# Mutating a minibinder against a DUF370 protein

A phenylalanine on one of the target's helices stands out in this site, an aromatic ring among aliphatic and polar neighbors. The target is a DUF370 domain-containing protein from Bacillales, possibly a single domain of it, and the binder is a 64-residue minibinder.

Target sequence: MFLHLGEDIVLQTKEIVAIIDSNLAEESEILKEFIDVNNKKNNIVHISDGTVKSIVVTENKVYFSPLTAVTLKRRSQYIYELEMVSE

Starting binder: MSEEEKEYAEIGKKFVEDVLKKAEEKKLEFIPTENYSPEDLKEPKPLKKYAIEMGKIFLKALNN

Predicted complex (target, then binder):
Amino acid sequence: MFLHLGEDIVLQTKEIVAIIDSNLAEESEILKEFIDVNNKKNNIVHISDGTVKSIVVTENKVYFSPLTAVTLKRRSQYIYELEMVSE
Amino acid sequence: MSEEEKEYAEIGKKFVEDVLKKAEEKKLEFIPTENYSPEDLKEPKPLKKYAIEMGKIFLKALNN
């Protein structure tokens, strides 16, 4: 099962640990610290040059996506429904 | 539980609890992976497993 995080980046859904609204980084000091340490380790992938709307956490990397967390959740649900129907 | 697993769980628990609290207060999205929903994270077993995974990711970044 694959999830498109933006134009060029596709991940297997099993790789994804969490999808976080980027606005939470303004409200959570622990999330800010998590992002900062991953940035210092060059673990952050910017999917586009535009506004970051969601933060996608995997075991190895953190992806900054221009798509909202709601959009990515909806895409993941749509992909699951197609797989169930196709049998 | 090993001492390392206890450390992972403590840090991951703080992370998940803080992010979930902020998400509920602001009505913002925090979406765990396919095996966890927001309702599942309120139960002890799923929250503990998810917290350990988040703690591992966090500590891995700090220690490297």

All structures here are predicted, and every outcome comes from a model's scoring of them rather than from measurement.

At the start, a binder strand pairs with the target's backbone at Ile19 and Asp21, while the binder's first and third helices meet the surface around that phenylalanine, Phe34. Each step mutates the parent, meaning the best design so far.

## Leu62→Gln

Q: What does Leu62→Gln do near the end of the binder's third helix?

A: It is computed to be strongly unfavorable. Leucine rests against target Val37, a nonpolar contact that an amide may suit poorly. The variant cannot be placed reliably, so its contacts are unknown.

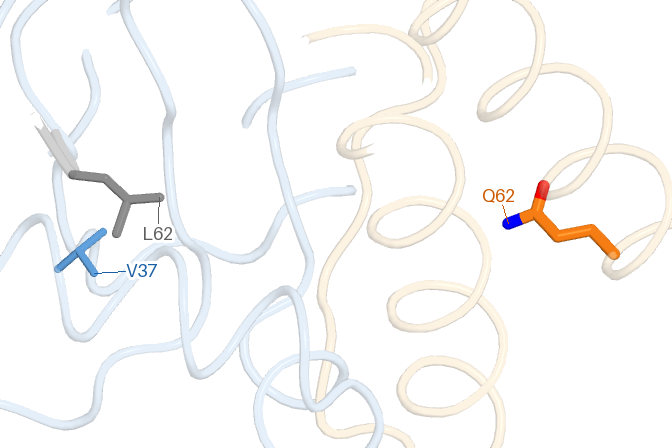
Leu62→Gln beside target Val37, with the variant laid onto the parent's pose, the old side chain gray, the new one orange and the target's residues blue. The close-ups each come from a single predicted structure, whose polar contacts are dashed; only those that persist from model to model count as bonds in the text.

## Thr33→Phe/Glu53→Ile

Q: How does the binder fare with Thr33→Phe/Glu53→Ile, in a loop and the third helix?

A: The pair is far superior by the score and gives the new parent. Phe33 keeps threonine's backbone hydrogen bond to target Val17 and adds packing against Ile16, Val17, Ile19 and Ser76. Binder Ile53 also reaches Val17, whereas glutamate has no steady contact. Covering this largely nonpolar surface probably helps, though neither mutation can be credited alone.

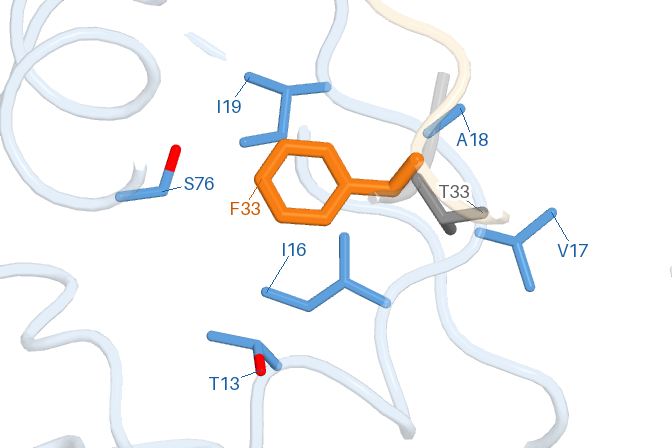
Thr33→Phe with target Ile16, Val17, Ile19 and Ser76.

## Ile57→Tyr

Q: What follows from Ile57→Tyr in the third helix?

A: The mutation is computed to be unfavorable. Isoleucine touches target Val17, Phe34, Val57 and Glu59, while tyrosine keeps only Val17 and Glu59. Its long, flat ring may fit less well than a compact branched chain.

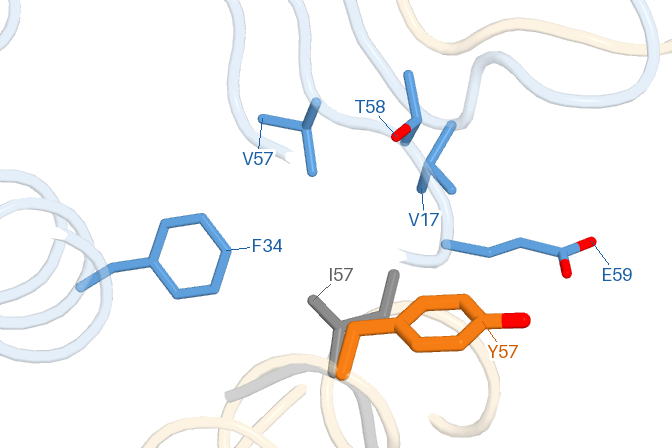
Ile57→Tyr with target Val17, Phe34, Val57 and Glu59.

## Ala23→Leu/Lys60→Arg

Q: What about Ala23→Leu/Lys60→Arg, in the first and third helices?

A: The variant is far inferior by the score. In the parent, Ala23 sits against target Leu24, and Lys60 hydrogen-bonds to target Asn60. Leucine might crowd its site, but without a trustworthy model of the new complex the cause stays open.

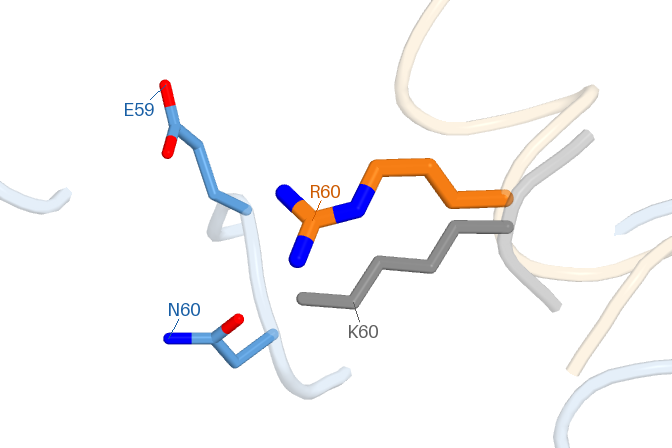
Lys60→Arg near target Glu59 and Asn60.

## Phe15→Ile

Q: How does Phe15→Ile, in the first helix, compare with the parent?

A: It is computed to be highly unfavorable. The ring spans target Ile20, Ile30, Leu31 and Phe34, whereas isoleucine reaches only Ile30 and Phe34. Other contacts shift, with binder Val19 picking up target Leu31, but apparently they cannot make up for the ring.

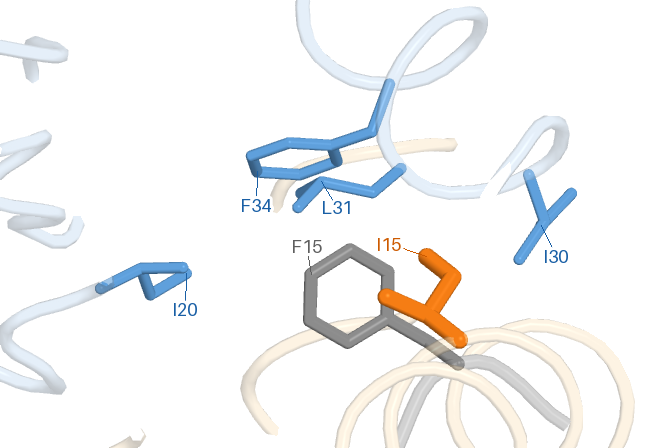
Phe15→Ile among target Ile20, Ile30, Leu31 and Phe34.

## Phe15→Tyr/Ile57→Met

Q: What comes of Phe15→Tyr/Ile57→Met?

A: By the score, this pair is far inferior. Tyr15 retains only target Ile30, and Met57 keeps target Phe34 and Glu59 but loses Val17 and Val57. Several hydrogen bonds elsewhere also disappear. A hydroxyl in nonpolar surroundings and a more flexible chain could both contribute.

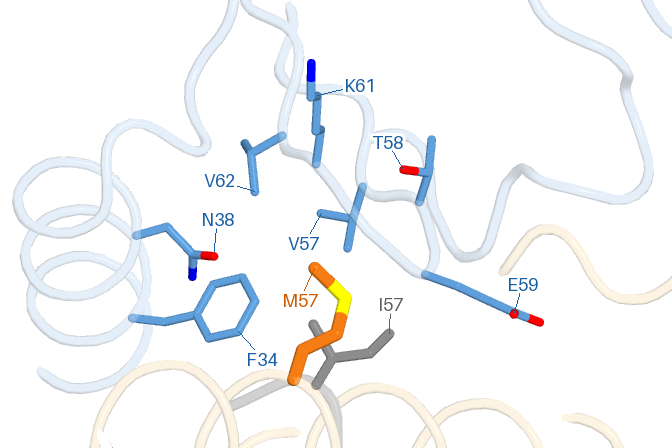
Ile57→Met with target Phe34, Val57 and Glu59.

## Glu29→Asp/Phe58→Tyr

Q: What is the effect of Glu29→Asp/Phe58→Tyr, in the strand and third helix?

A: It is computed to be about neutral, and the parent stays. Asp29 preserves the backbone bond to target Asp21, but sits near that residue's like charge and gives up packing against Ala69 and Val70. Binder Tyr58 hydrogen-bonds to target Glu33 and loses Val37. The effects may cancel, or each may be small.

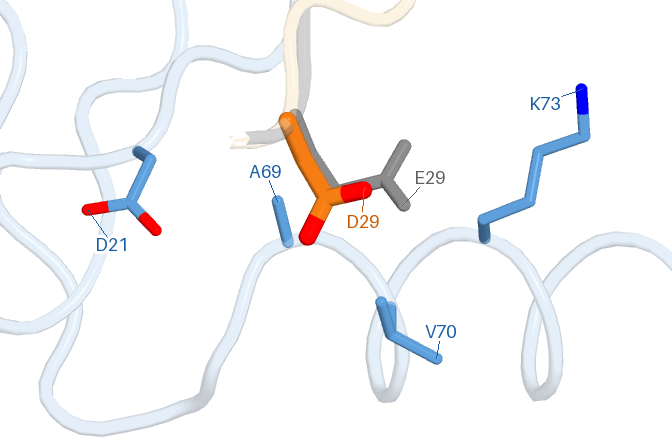
Glu29→Asp near target Asp21, Ala69 and Val70.

## Glu34→Lys

Q: What happens when Glu34→Lys reverses a charge in the loop after the binder's strand?

A: The change is computed to be strongly favorable and joins the parent. Glutamate only grazes target Ile16 and Val17. Lysine forms a salt bridge with target Glu59, hydrogen-bonds to the backbone of Lys14 and lies against Val17. Its positive tip and hydrocarbon stem both seem to find suitable partners.

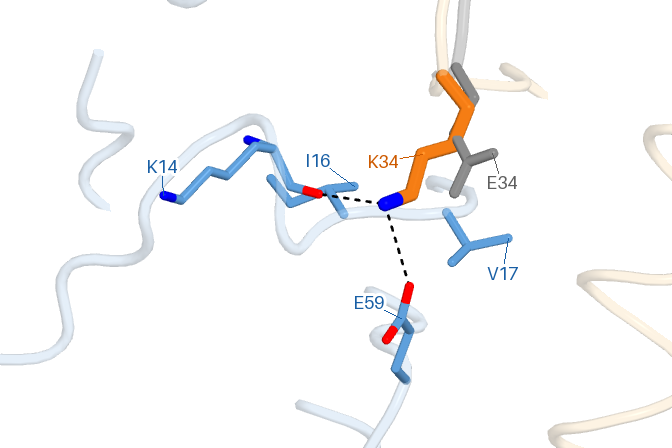
Glu34→Lys with target Lys14, Val17 and Glu59.

## Phe33→Val

Q: Where does Phe33→Val, in the same loop, leave the design?

A: It is far inferior by the score. Valine maintains the backbone bond and still touches target Ile16, Val17 and Ile19, but no longer reaches Ser76. This single mutation suggests that the ring's size matters beyond its being nonpolar.

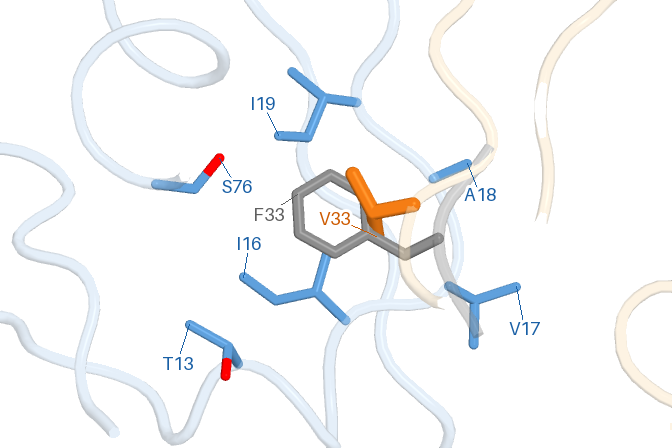
Phe33→Val with target Ile16, Val17, Ile19 and Ser76.

## Ile31→Ala/Ala61→Lys

Q: How does Ile31→Ala/Ala61→Lys, in the strand and third helix, turn out?

A: The pair is computed to be unfavorable. Ala31 keeps the backbone bond to target Ile19 but loses packing against Ile19 and Ala69. Binder Lys61 merely brushes target Lys41, where alanine meets Val37 and Asn38. Either loss could outweigh the hydrogen bonds that binder Lys60 gains.

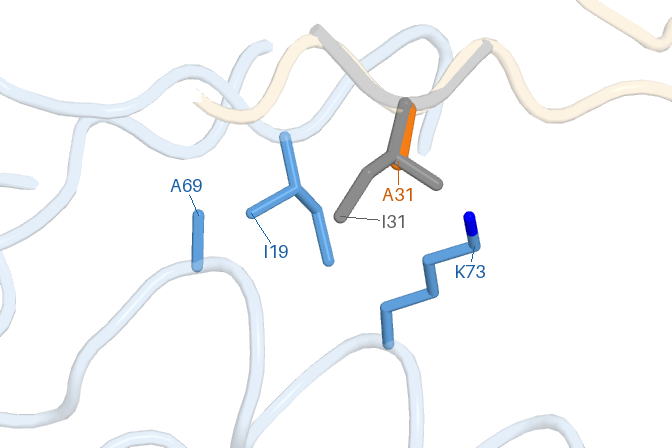
Ile31→Ala with target Ile19, Ala69 and Lys73.

## Ile57→Leu/Leu62→Val

Q: What do the aliphatic exchanges Ile57→Leu/Leu62→Val do in the third helix?

A: Together they are far inferior by the score. Leu57 loses target Val57, Val62 still meets target Val37, and binder Phe15 slips from target Ile20. These modest changes hint that exact shape matters, but do not fully explain so large a drop.

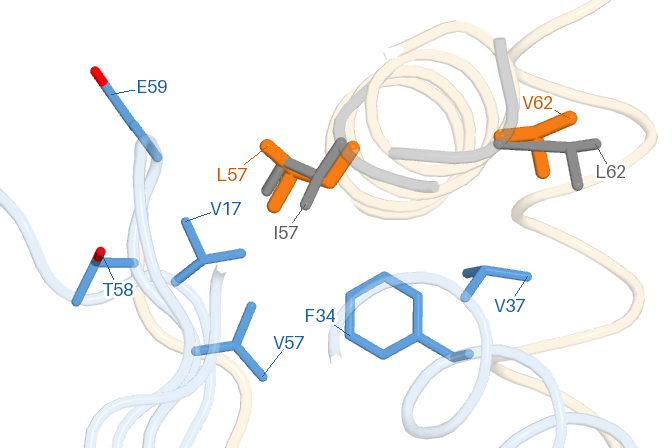
Ile57→Leu/Leu62→Val with target Val17, Phe34, Val37 and Val57.

## Tyr50→His

Q: What results from Tyr50→His, earlier in that helix?

A: It is computed to be very unfavorable. Both side chains touch target Val17 and hydrogen-bond to its backbone, so the direct contacts offer no explanation. Nearby, binder Met54 gains contacts while Ile57 loses target Val57, suggesting that the helix settles differently.

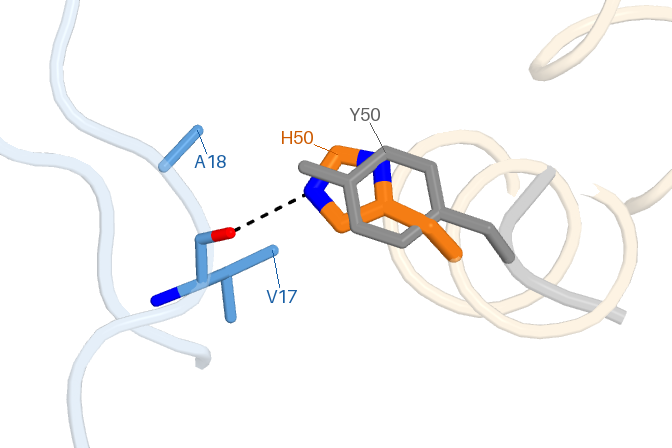
Tyr50→His beside target Val17 and Ala18.

## Tyr50→Leu

Q: And Tyr50→Leu?

A: Leucine is far inferior to tyrosine by the score. It cannot make the side-chain hydrogen bond and hardly reaches target Val17. Binder Met54 again takes over target Val57 from Ile57. Since histidine keeps the bond and also fares badly, tyrosine's length and shape probably count.

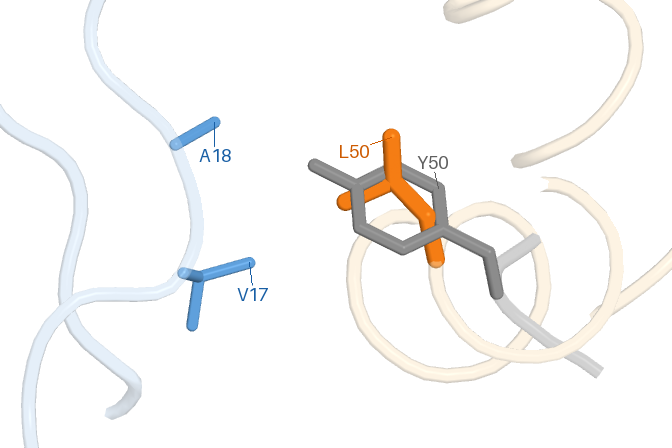
Tyr50→Leu beside target Val17 and Ala18.

## Lys14→Trp/Phe15→Asn

Q: How does the design respond to Lys14→Trp/Phe15→Asn in the first helix?

A: The combination is computed to be strongly unfavorable. In the parent, Lys14 only skims target Ile30, while Phe15 covers the nonpolar cluster around it. No dependable arrangement emerges for the variant. Losing that ring is a plausible cause, given Phe15→Ile, although tryptophan may contribute.

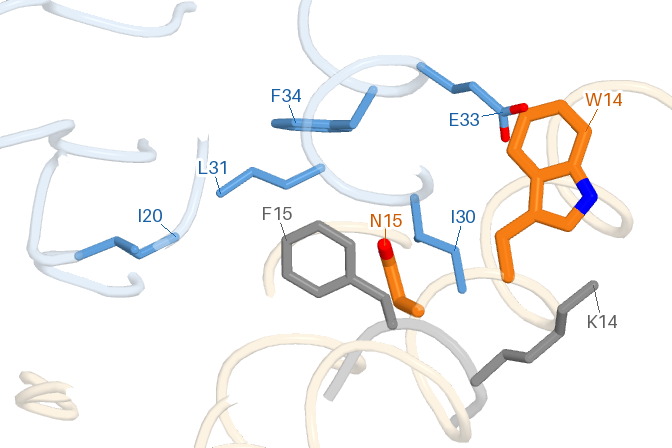
Lys14→Trp/Phe15→Asn with target Ile20, Ile30, Leu31 and Phe34.

## Phe30→Met

Q: What does Phe30→Met do in the binder's strand?

A: The result is far inferior by the score. Phenylalanine lies against target Ala18 and Ile20, while methionine makes only glancing contact with these and with Ile19 and Leu24. A rigid ring likely covers the target's strand better than a slender chain.

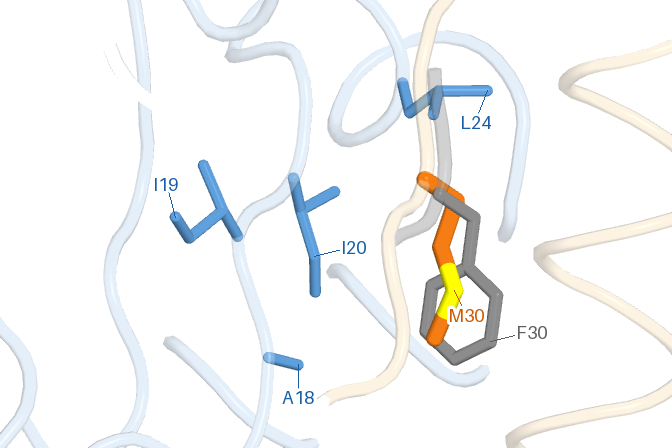
Phe30→Met with target Ala18, Ile19, Ile20 and Leu24.

## Ala61→Leu

Q: How does Ala61→Leu fare in the third helix?

A: It is computed to be unfavorable. Leucine keeps target Val37 and Asn38 and adds Lys41, but binder Ile57 loses target Val57, and binder Phe58 loses Val37. The added bulk may nudge its neighbors off the surface.

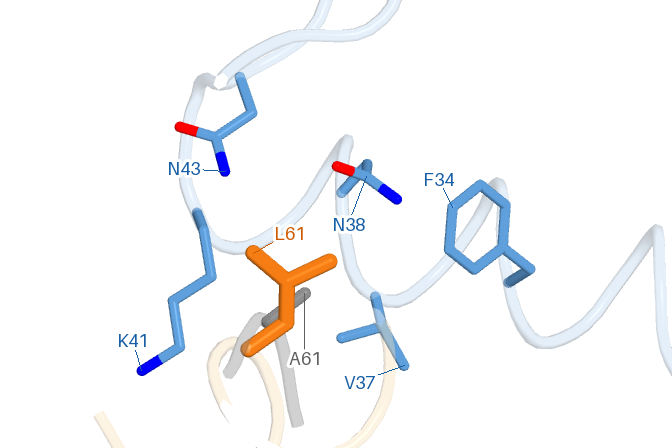
Ala61→Leu with target Val37, Asn38 and Lys41.

## Lys34→Phe/Phe58→Tyr

Q: What is the outcome of Lys34→Phe/Phe58→Tyr?

A: By the score it is far inferior. The binder's new Phe34 loses lysine's salt bridge, hydrogen bond and packing, and only grazes target Tyr80. Binder Tyr58 again bonds to target Glu33 and loses Val37. Because Tyr58 also appears in a neutral pair, removing lysine is the likelier cause, though it is not isolated here.

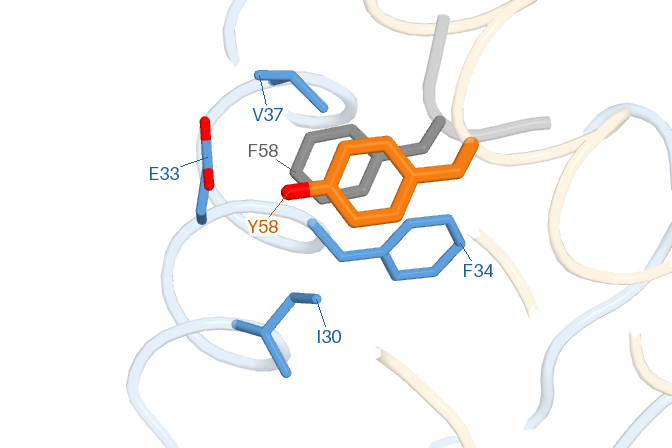
Phe58→Tyr with target Ile30, Glu33, Phe34 and Val37.

## Thr33→Phe/Glu34→Lys/Glu53→Ile

The best design carries Thr33→Phe/Glu34→Lys/Glu53→Ile. It is far superior to the start by the score, and its interface is predicted with confidence.

Final binder: MSEEEKEYAEIGKKFVEDVLKKAEEKKLEFIPFKNYSPEDLKEPKPLKKYAIIMGKIFLKALNN

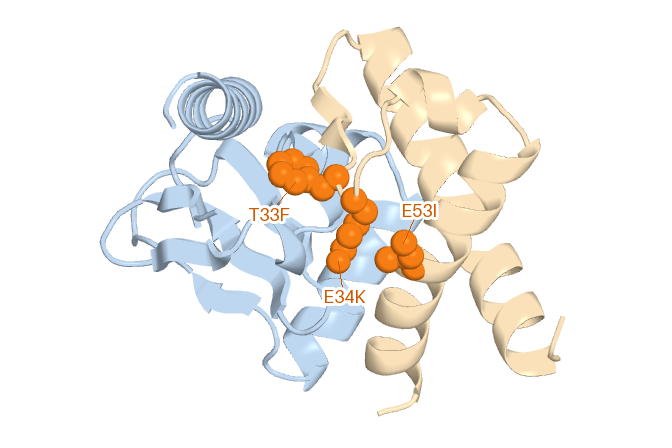
The final complex, with the target pale blue, the binder pale orange and the side chains that differ from the start as orange spheres.

Q: What does this target want from a binder?

A: The predictions favor backbone pairing along target Val17, Ile19 and Asp21, reinforced by large nonpolar side chains: rings at binder positions 30 and 33, and probably isoleucine at 31. Around target Val17, the preferred design has Tyr50, a nonpolar Ile53 whose separate contribution is untested, and a positive Lys34 that reaches target Glu59.

Around target Phe34, the predictions favor phenylalanine at binder position 15 and isoleucine at 57, with a small Ala61 and a nonpolar Leu62 beside target Val37. They argue against smaller replacements for the rings at binder positions 15, 30, 33 and 50, extra bulk at 57 or 61, glutamine at 62 and a negative charge at 34.